# Shaping a minibinder for the ApcE linker domain

Target, the PBS-linker domain of phycobiliprotein ApcE from Nostoc sp.: DQQGLQLPQIYFSAAERRPKFVMKTGLSATEKNEVIKAAYRQIFERDITRAYSLSISDLESKVKNGDISMKEFVRRLAKSPLYQKQFYQPFINSRVIELAFRHILGRGPSSREEVQKYFSIISNGGLPALVDALVDSAEYSDYFGEETVPYLRGLGQEAQECRNWGPQQDLFNYSAPFRKV

Starting minibinder, 63 residues: EYTENQKRDKKNFSRMYLYYKSKGKGSPKEFFKKMIKSLSPYLSEEDLDIYKNIYKEVIKEHQ

Modelled complex:
Amino acid sequence: DQQGLQLPQIYFSAAERRPKFVMKTGLSATEKNEVIKAAYRQIFERDITRAYSLSISDLESKVKNGDISMKEFVRRLAKSPLYQKQFYQPFINSRVIELAFRHILGRGPSSREEVQKYFSIISNGGLPALVDALVDSAEYSDYFGEETVPYLRGLGQEAQECRNWGPQQDLFNYSAPFRKV
Amino acid sequence: EYTENQKRDKKNFSRMYLYYKSKGKGSPKEFFKKMIKSLSPYLSEEDLDIYKNIYKEVIKEHQ
Repeated sequence: DQQGLQLPQIYFSAAERRPKFVMKTGLSATEKNEVIKAAYRQIFERDITRAYSLSISDLESKVKNGDISMKEFVRRLAKSPLYQKQFYQPFINSRVIELAFRHILGRGPSSREEVQKYFSIISNGGLPALVDALVDSAEYSDYFGEETVPYLRGLGQEAQECRNWGPQQDLFNYSAPFRKV
Repeated sequence: EYTENQKRDKKNFSRMYLYYKSKGKGSPKEFFKKMIKSLSPYLSEEDLDIYKNIYKEVIKEHQ
């Protein structure tokens, strides 16, 4: 029922303004649900329906109760089986890195050194290691702290080194709304 | 020998190679060169050696 909710104004300028979603103490149940919905859209690129597993339902309860922070919620969502199936298993490492950066930091990778670091991390420790490195980064804390849902911070500064694979792109259409090209 | 992520990544490269082959566009050598060119900016020297081997195995397995 959307009539009981205040939605953000539909206004966008060239420097698009997006509402920030923060899991503050004292939020109503409705407000908490909107924050969680924003997290699902950011991390999964879609709404999450009740058809999805108990493990997500358990995490949702924990973040609503304050048992875990939004930062910890994000970490666990990005490590979840649902995330692995949607964004990890079907893609080569370079694509997984690009997706995880956009979901967790709100940008793409921006330098060769950055890409090489995270490629080594995912190659050796898999998705869990990649997620931990992004969530535990100083940048994450600086922009989102403990309770702000990650959001797109505009396009990455220098995305030309984060190639879309020609054959991979033709075969595995990456149609997320965050695609830069 | 390969990590679990590297094994998963190899499976995805195999699908890319089969796609490349189905297009009839070139030789295994050309595929290898394209893969190295595309991924070398992402890779340390150590990782590059690992992935060169992965690419060679993919090509060999799917002649």

The binder's first helix lies against target residues Tyr88 to Asn93 and reaches target Ser123. Binder residues 41 to 43 and Tyr51 meet a helical target surface bearing Val115, Gln116 and Phe119. All structures and outcomes here are computed, and only experiments could confirm them. Each mutant is compared with the baseline, the best design so far, and mutations always refer to the binder.

## The first helix and its surroundings

How does Asp9→His + Asn12→Ser + Tyr42→Arg fare? It ranks far lower. In the baseline, Asp9 hydrogen-bonds to target Asn93, Asn12 to the backbone of target Gln89 and Phe91, and Tyr42 rests on target Val115. The mutant cannot be placed reliably. Disrupting those contacts may be the cause, but no single mutation can be blamed.

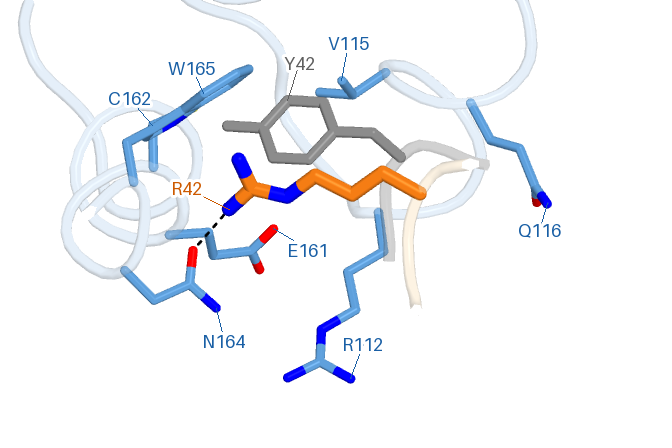
Tyr42→Arg near target Arg112, Val115 and Gln116, with the old side chain gray, the new one orange and target residues blue. Dashes in these pictures mark polar contacts in a single prediction; the text counts only contacts that most of the models share.

What follows from Asn12→Leu + Tyr19→Gln + Tyr20→Phe? This mutant is more likely to bind, by the model, and becomes the baseline. Leu12 gives up asparagine's hydrogen bonds but still lies against target Pro90, Phe91 and Ile92, a nonpolar patch that plausibly suits it. Phe20 gains contact with target Phe178, while position 19 has no lasting partner before or after. The credit cannot be divided among them.

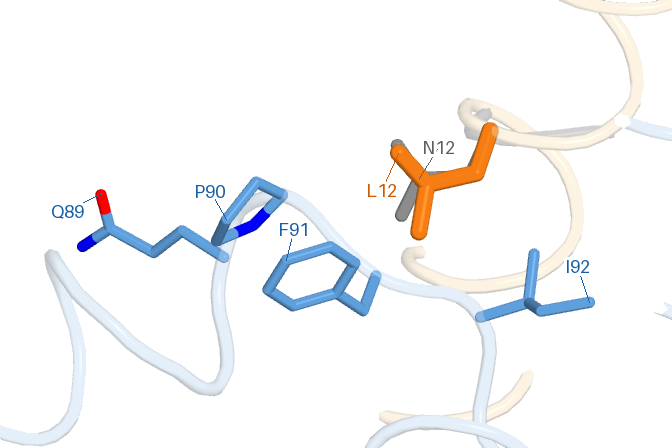
Asn12→Leu beside target Gln89, Pro90, Phe91 and Ile92.

Where does Gln6→Tyr + Gln19→Leu + Phe20→Tyr land? It ranks far below the baseline. Gln6 had hydrogen-bonded to target Ser123 and Phe20 had touched target Phe178, while Gln19 was free. With no dependable model of the new complex, the cause stays open.

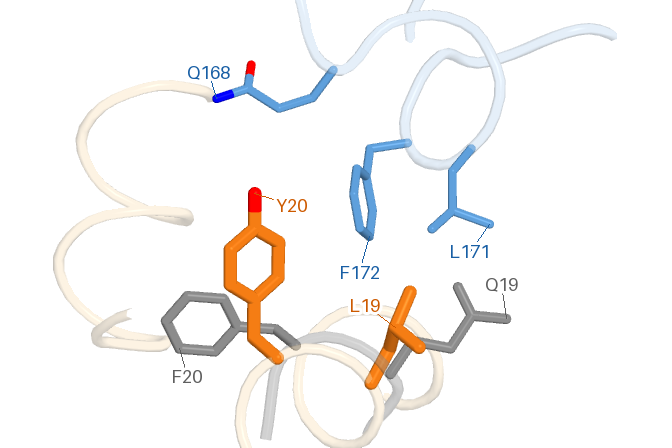
Gln19→Leu + Phe20→Tyr with target Gln168, Leu171 and Phe172.

What about Gln6→Arg + Asp47→Leu? Binding becomes far less likely, by the model. Asp47 only grazed target Phe119 and Ser120, so disturbing the bond from Gln6 to target Ser123 is a tempting explanation. The mutant's placement is too uncertain to confirm it.

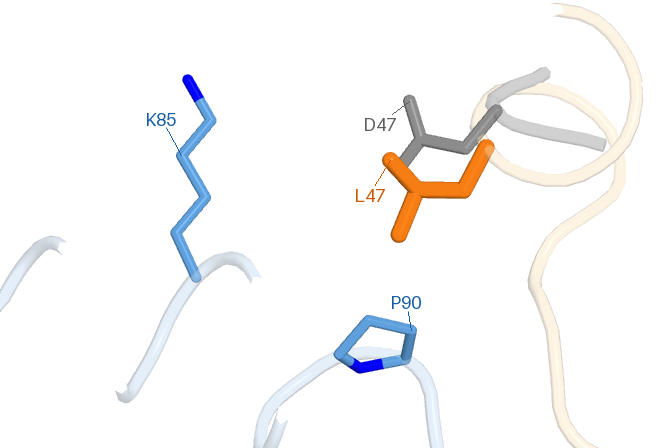
Asp47→Leu with target Lys85 and Pro90.

Does Leu12→Val + Ser38→Lys change the ranking? It stays about level, and the baseline is kept. Val12 covers the same target patch as leucine, while position 38 trades target Leu171 for Phe172 and Tyr174, hydrogen-bonding to the Phe172 backbone. The binder shifts, and its Arg8 and Asp9 lose side-chain bonds to target Tyr88 and Asn93, respectively. Gains and losses may cancel.

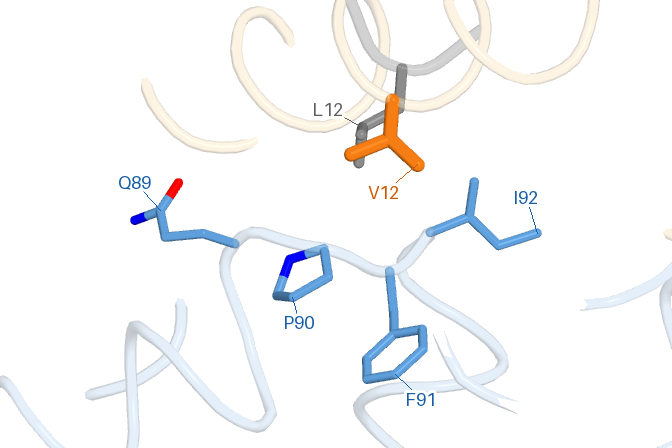
Leu12→Val beside target Pro90, Phe91 and Ile92.

How does Gln6→Arg + Gln19→Glu compare? The mutant ranks far lower. Local contacts do not explain this: Arg6 still hydrogen-bonds to target Ser123 and adds target Asn124, while Glu19 brushes target Tyr174 and Pro177. Losses elsewhere may matter, including the bond from binder Arg8 to the target Tyr88 side chain and the contact of binder Phe13 with target Ile92.

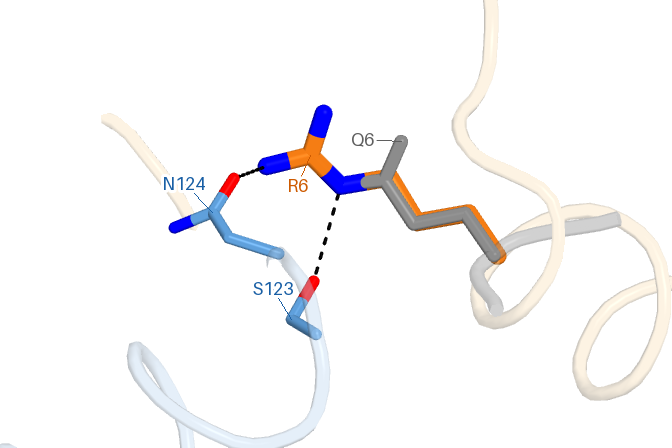
Gln6→Arg beside target Ser123 and Asn124.

## Across the first and second helices

What does Met16→His + Tyr42→Met do? It lowers the ranking. Met16 had only faint contacts, whereas His16 meets target Asp170 and Leu171 and hydrogen-bonds to target Tyr174. Met42 keeps much of tyrosine's packing, including target Val115. However, the binder shifts, and its Asp9 loses contact with target Ile92 and the Asn93 backbone, which may outweigh the gains.

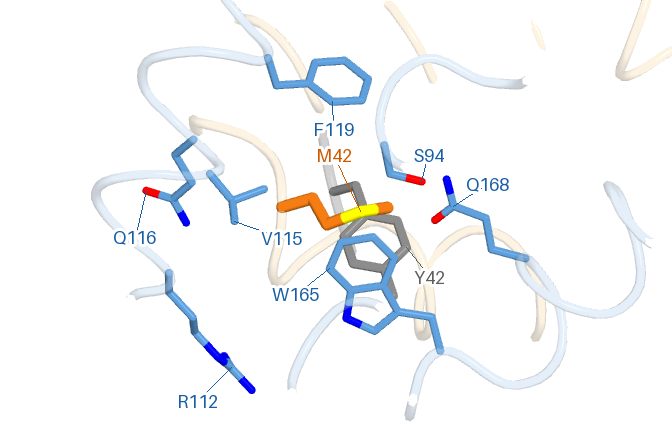
Tyr42→Met among target Ser94, Val115, Trp165 and Gln168.

And Leu12→Asn + Gln19→Tyr + Pro41→Glu? It is about as likely to bind, by the model, and is not adopted. Asn12 recovers its bonds to the target backbone, and Tyr19 finds target Pro167 and Asp170. The backbone bond from position 41 moves from target Gln116 to Arg112. As the binder shifts, its Arg8 loses the bond to the target Tyr88 side chain, perhaps offsetting the additions.

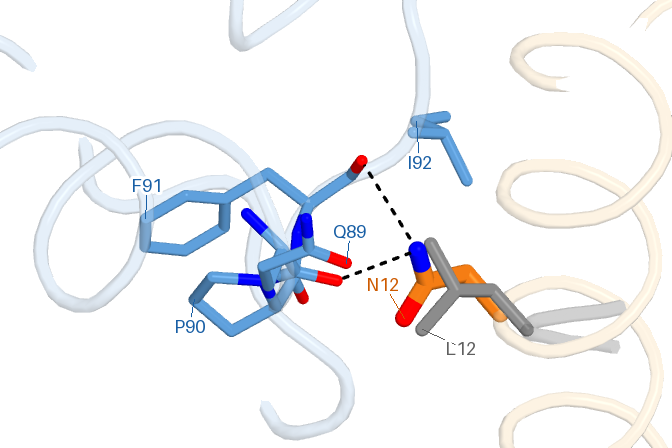
Leu12→Asn beside target Gln89, Pro90, Phe91 and Ile92.

Where does Leu12→Phe + Gln19→Tyr rank? Far lower than the baseline. Leu12 had fitted against target Pro90, Phe91 and Ile92, and no trustworthy arrangement emerges for the mutant. Since Tyr19 was tolerated in the previous mutant, the likelier problem is a phenylalanine ring too bulky for this patch.

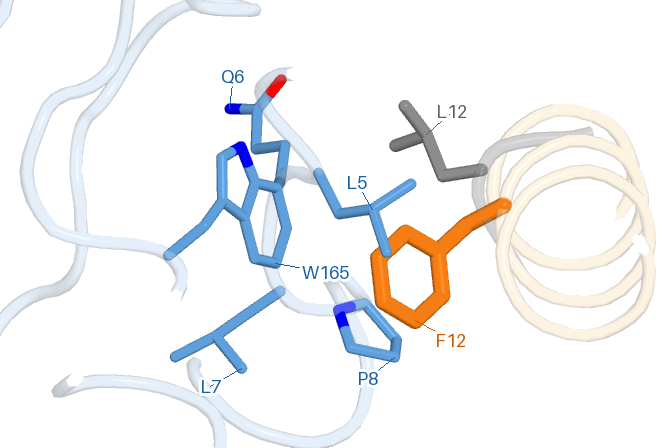
Leu12→Phe with target Leu5, Leu7, Pro8 and Trp165.

## The loops and neighboring helices

What is the effect of Lys25→Glu + Asp47→Leu? The pair ranks higher, and both mutations enter the baseline. Lys25 had no stable partner, whereas Glu25 hydrogen-bonds to target Tyr174. In the third helix, Leu47 settles against target Phe119 and Ser120, which aspartate only skimmed. Leucine should suit an aromatic neighbor better than a carboxylate does, though neither mutation is tested alone.

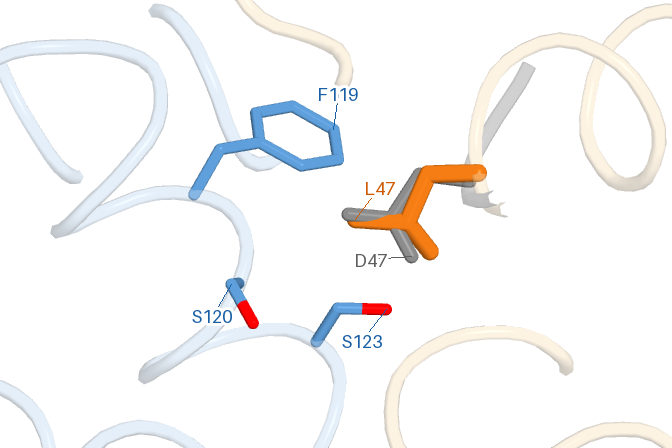
Asp47→Leu beside target Phe119, Ser120 and Ser123.

How does the model judge Thr3→Glu + Gln19→Glu + Ser38→Arg? It finds this mutant far less likely to bind. Thr3 and Ser38 had hydrogen-bonded to the target backbone at Ser123 and Pro167, respectively, while Gln19 hardly reached target Phe178. Long, charged side chains may fit poorly where small hydroxyl-bearing ones sat, but there is no reliable structure to check.

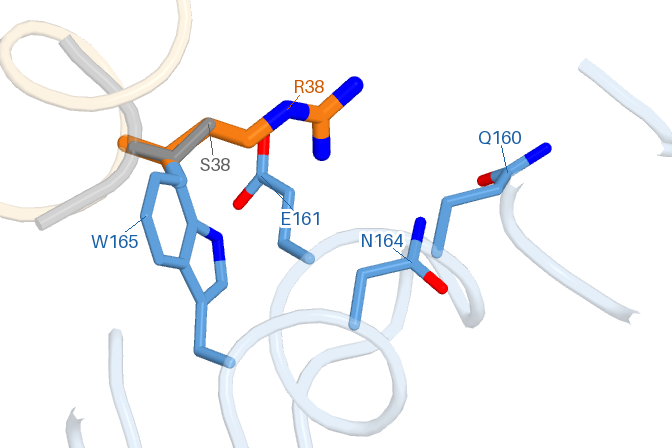
Ser38→Arg with target Gln160, Glu161, Asn164 and Trp165.

What happens with Ser44→Asn alone? It ranks slightly higher and is carried forward. Ser44 lightly touched target Gln116, and the longer asparagine also brushes target Ser120. Such faint contacts offer no firm explanation.

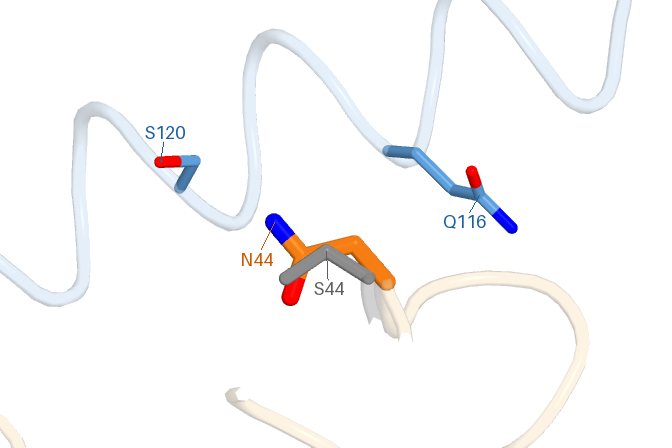
Ser44→Asn beside target Gln116 and Ser120.

What comes of Asp9→Arg + Tyr42→Thr? The ranking falls steeply. Asp9 had bonded to both the backbone and side chain of target Asn93. Tyr42 had nestled against target Ser94, Val115 and Phe119 while hydrogen-bonding to target Glu98. The mutant's position is unresolved, but arginine cannot replace aspartate as a hydrogen-bond acceptor and threonine lacks tyrosine's reach, so either could be responsible.

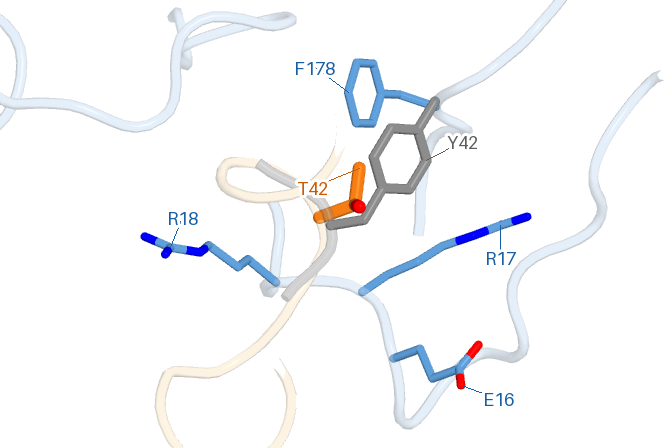
Tyr42→Thr with target Glu16, Arg17, Arg18 and Phe178.

## Around target Tyr174

How does Gln19→Glu do by itself? It ranks about the same, so glutamine stays. Glu19 retains contact with target Tyr174, adding a hydrogen bond to the target Ser175 backbone and a salt bridge to target Lys180. Meanwhile, binder Leu47 leaves target Phe119, possibly cancelling the gain. This hints that the accompanying mutations drove the earlier drops involving Glu19, although the baselines differed.

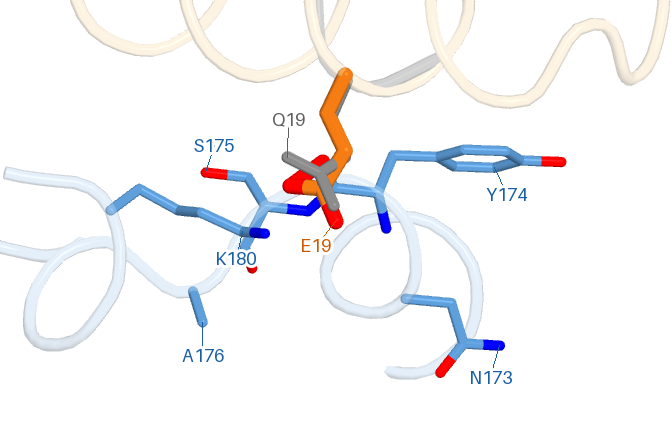
Gln19→Glu near target Tyr174, Ser175 and Lys180.

What difference does Phe20→Tyr make? Predicted binding is essentially unchanged, and the baseline stands. Either ring lies against target Tyr174, and the added hydroxyl forms no hydrogen bond to the target. Elsewhere, binder Met16 gains target Leu171 while binder Leu47 loses target Phe119.

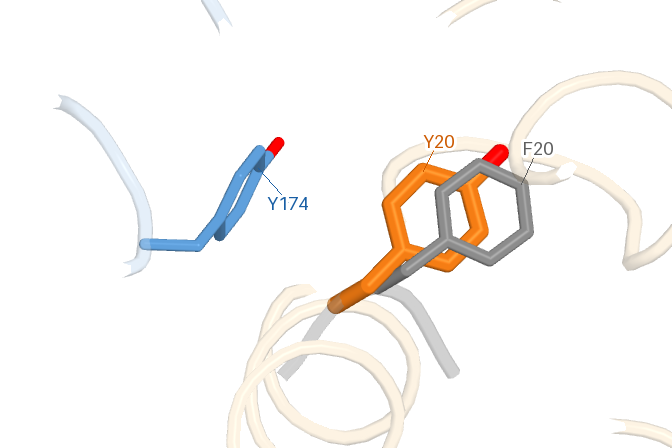
Phe20→Tyr beside target Tyr174.

## The whole interface

The best design overall: EYTENQKRDKKLFSRMYLQFKSKGEGSPKEFFKKMIKSLSPYLNEELLDIYKNIYKEVIKEHQ

It carries Asn12→Leu + Tyr19→Gln + Tyr20→Phe + Lys25→Glu + Ser44→Asn + Asp47→Leu. It ranks far higher than the start, and its interface is predicted with confidence.

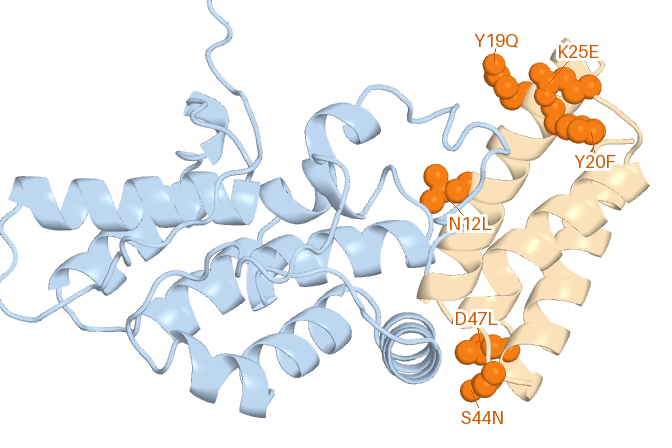
The final complex, with the target pale blue, the binder pale orange and the mutated side chains as orange spheres.

The predictions favor keeping the polar network at the binder's amino end. Thr3 and Gln6 bond to target Ser123, Asn5 and Arg8 to target Tyr88 and Asn93, and Asp9 to target Asn93. Farther along, they favor retaining binder Tyr42, whose ring packs while its hydroxyl can reach target Glu98. Binder Leu43 and Tyr51 cover target Phe119, though neither was varied.

Around this core, the favored designs put medium-sized nonpolar side chains at binder position 12, against target Pro90 to Ile92, and at 47, against target Phe119. Near target Tyr174, they carry glutamate at 25 and accept phenylalanine or tyrosine at 20 and glutamine or glutamate at 19. Asparagine has a slight edge at 44.

The predictions discourage a bulky ring at 12 and replacement of binder Thr3, Gln6, Asp9 or Tyr42, although that evidence comes entirely from combined mutations. They also suggest that extra contacts at the rim bring little when the central hydrogen bonds or packing are lost in exchange.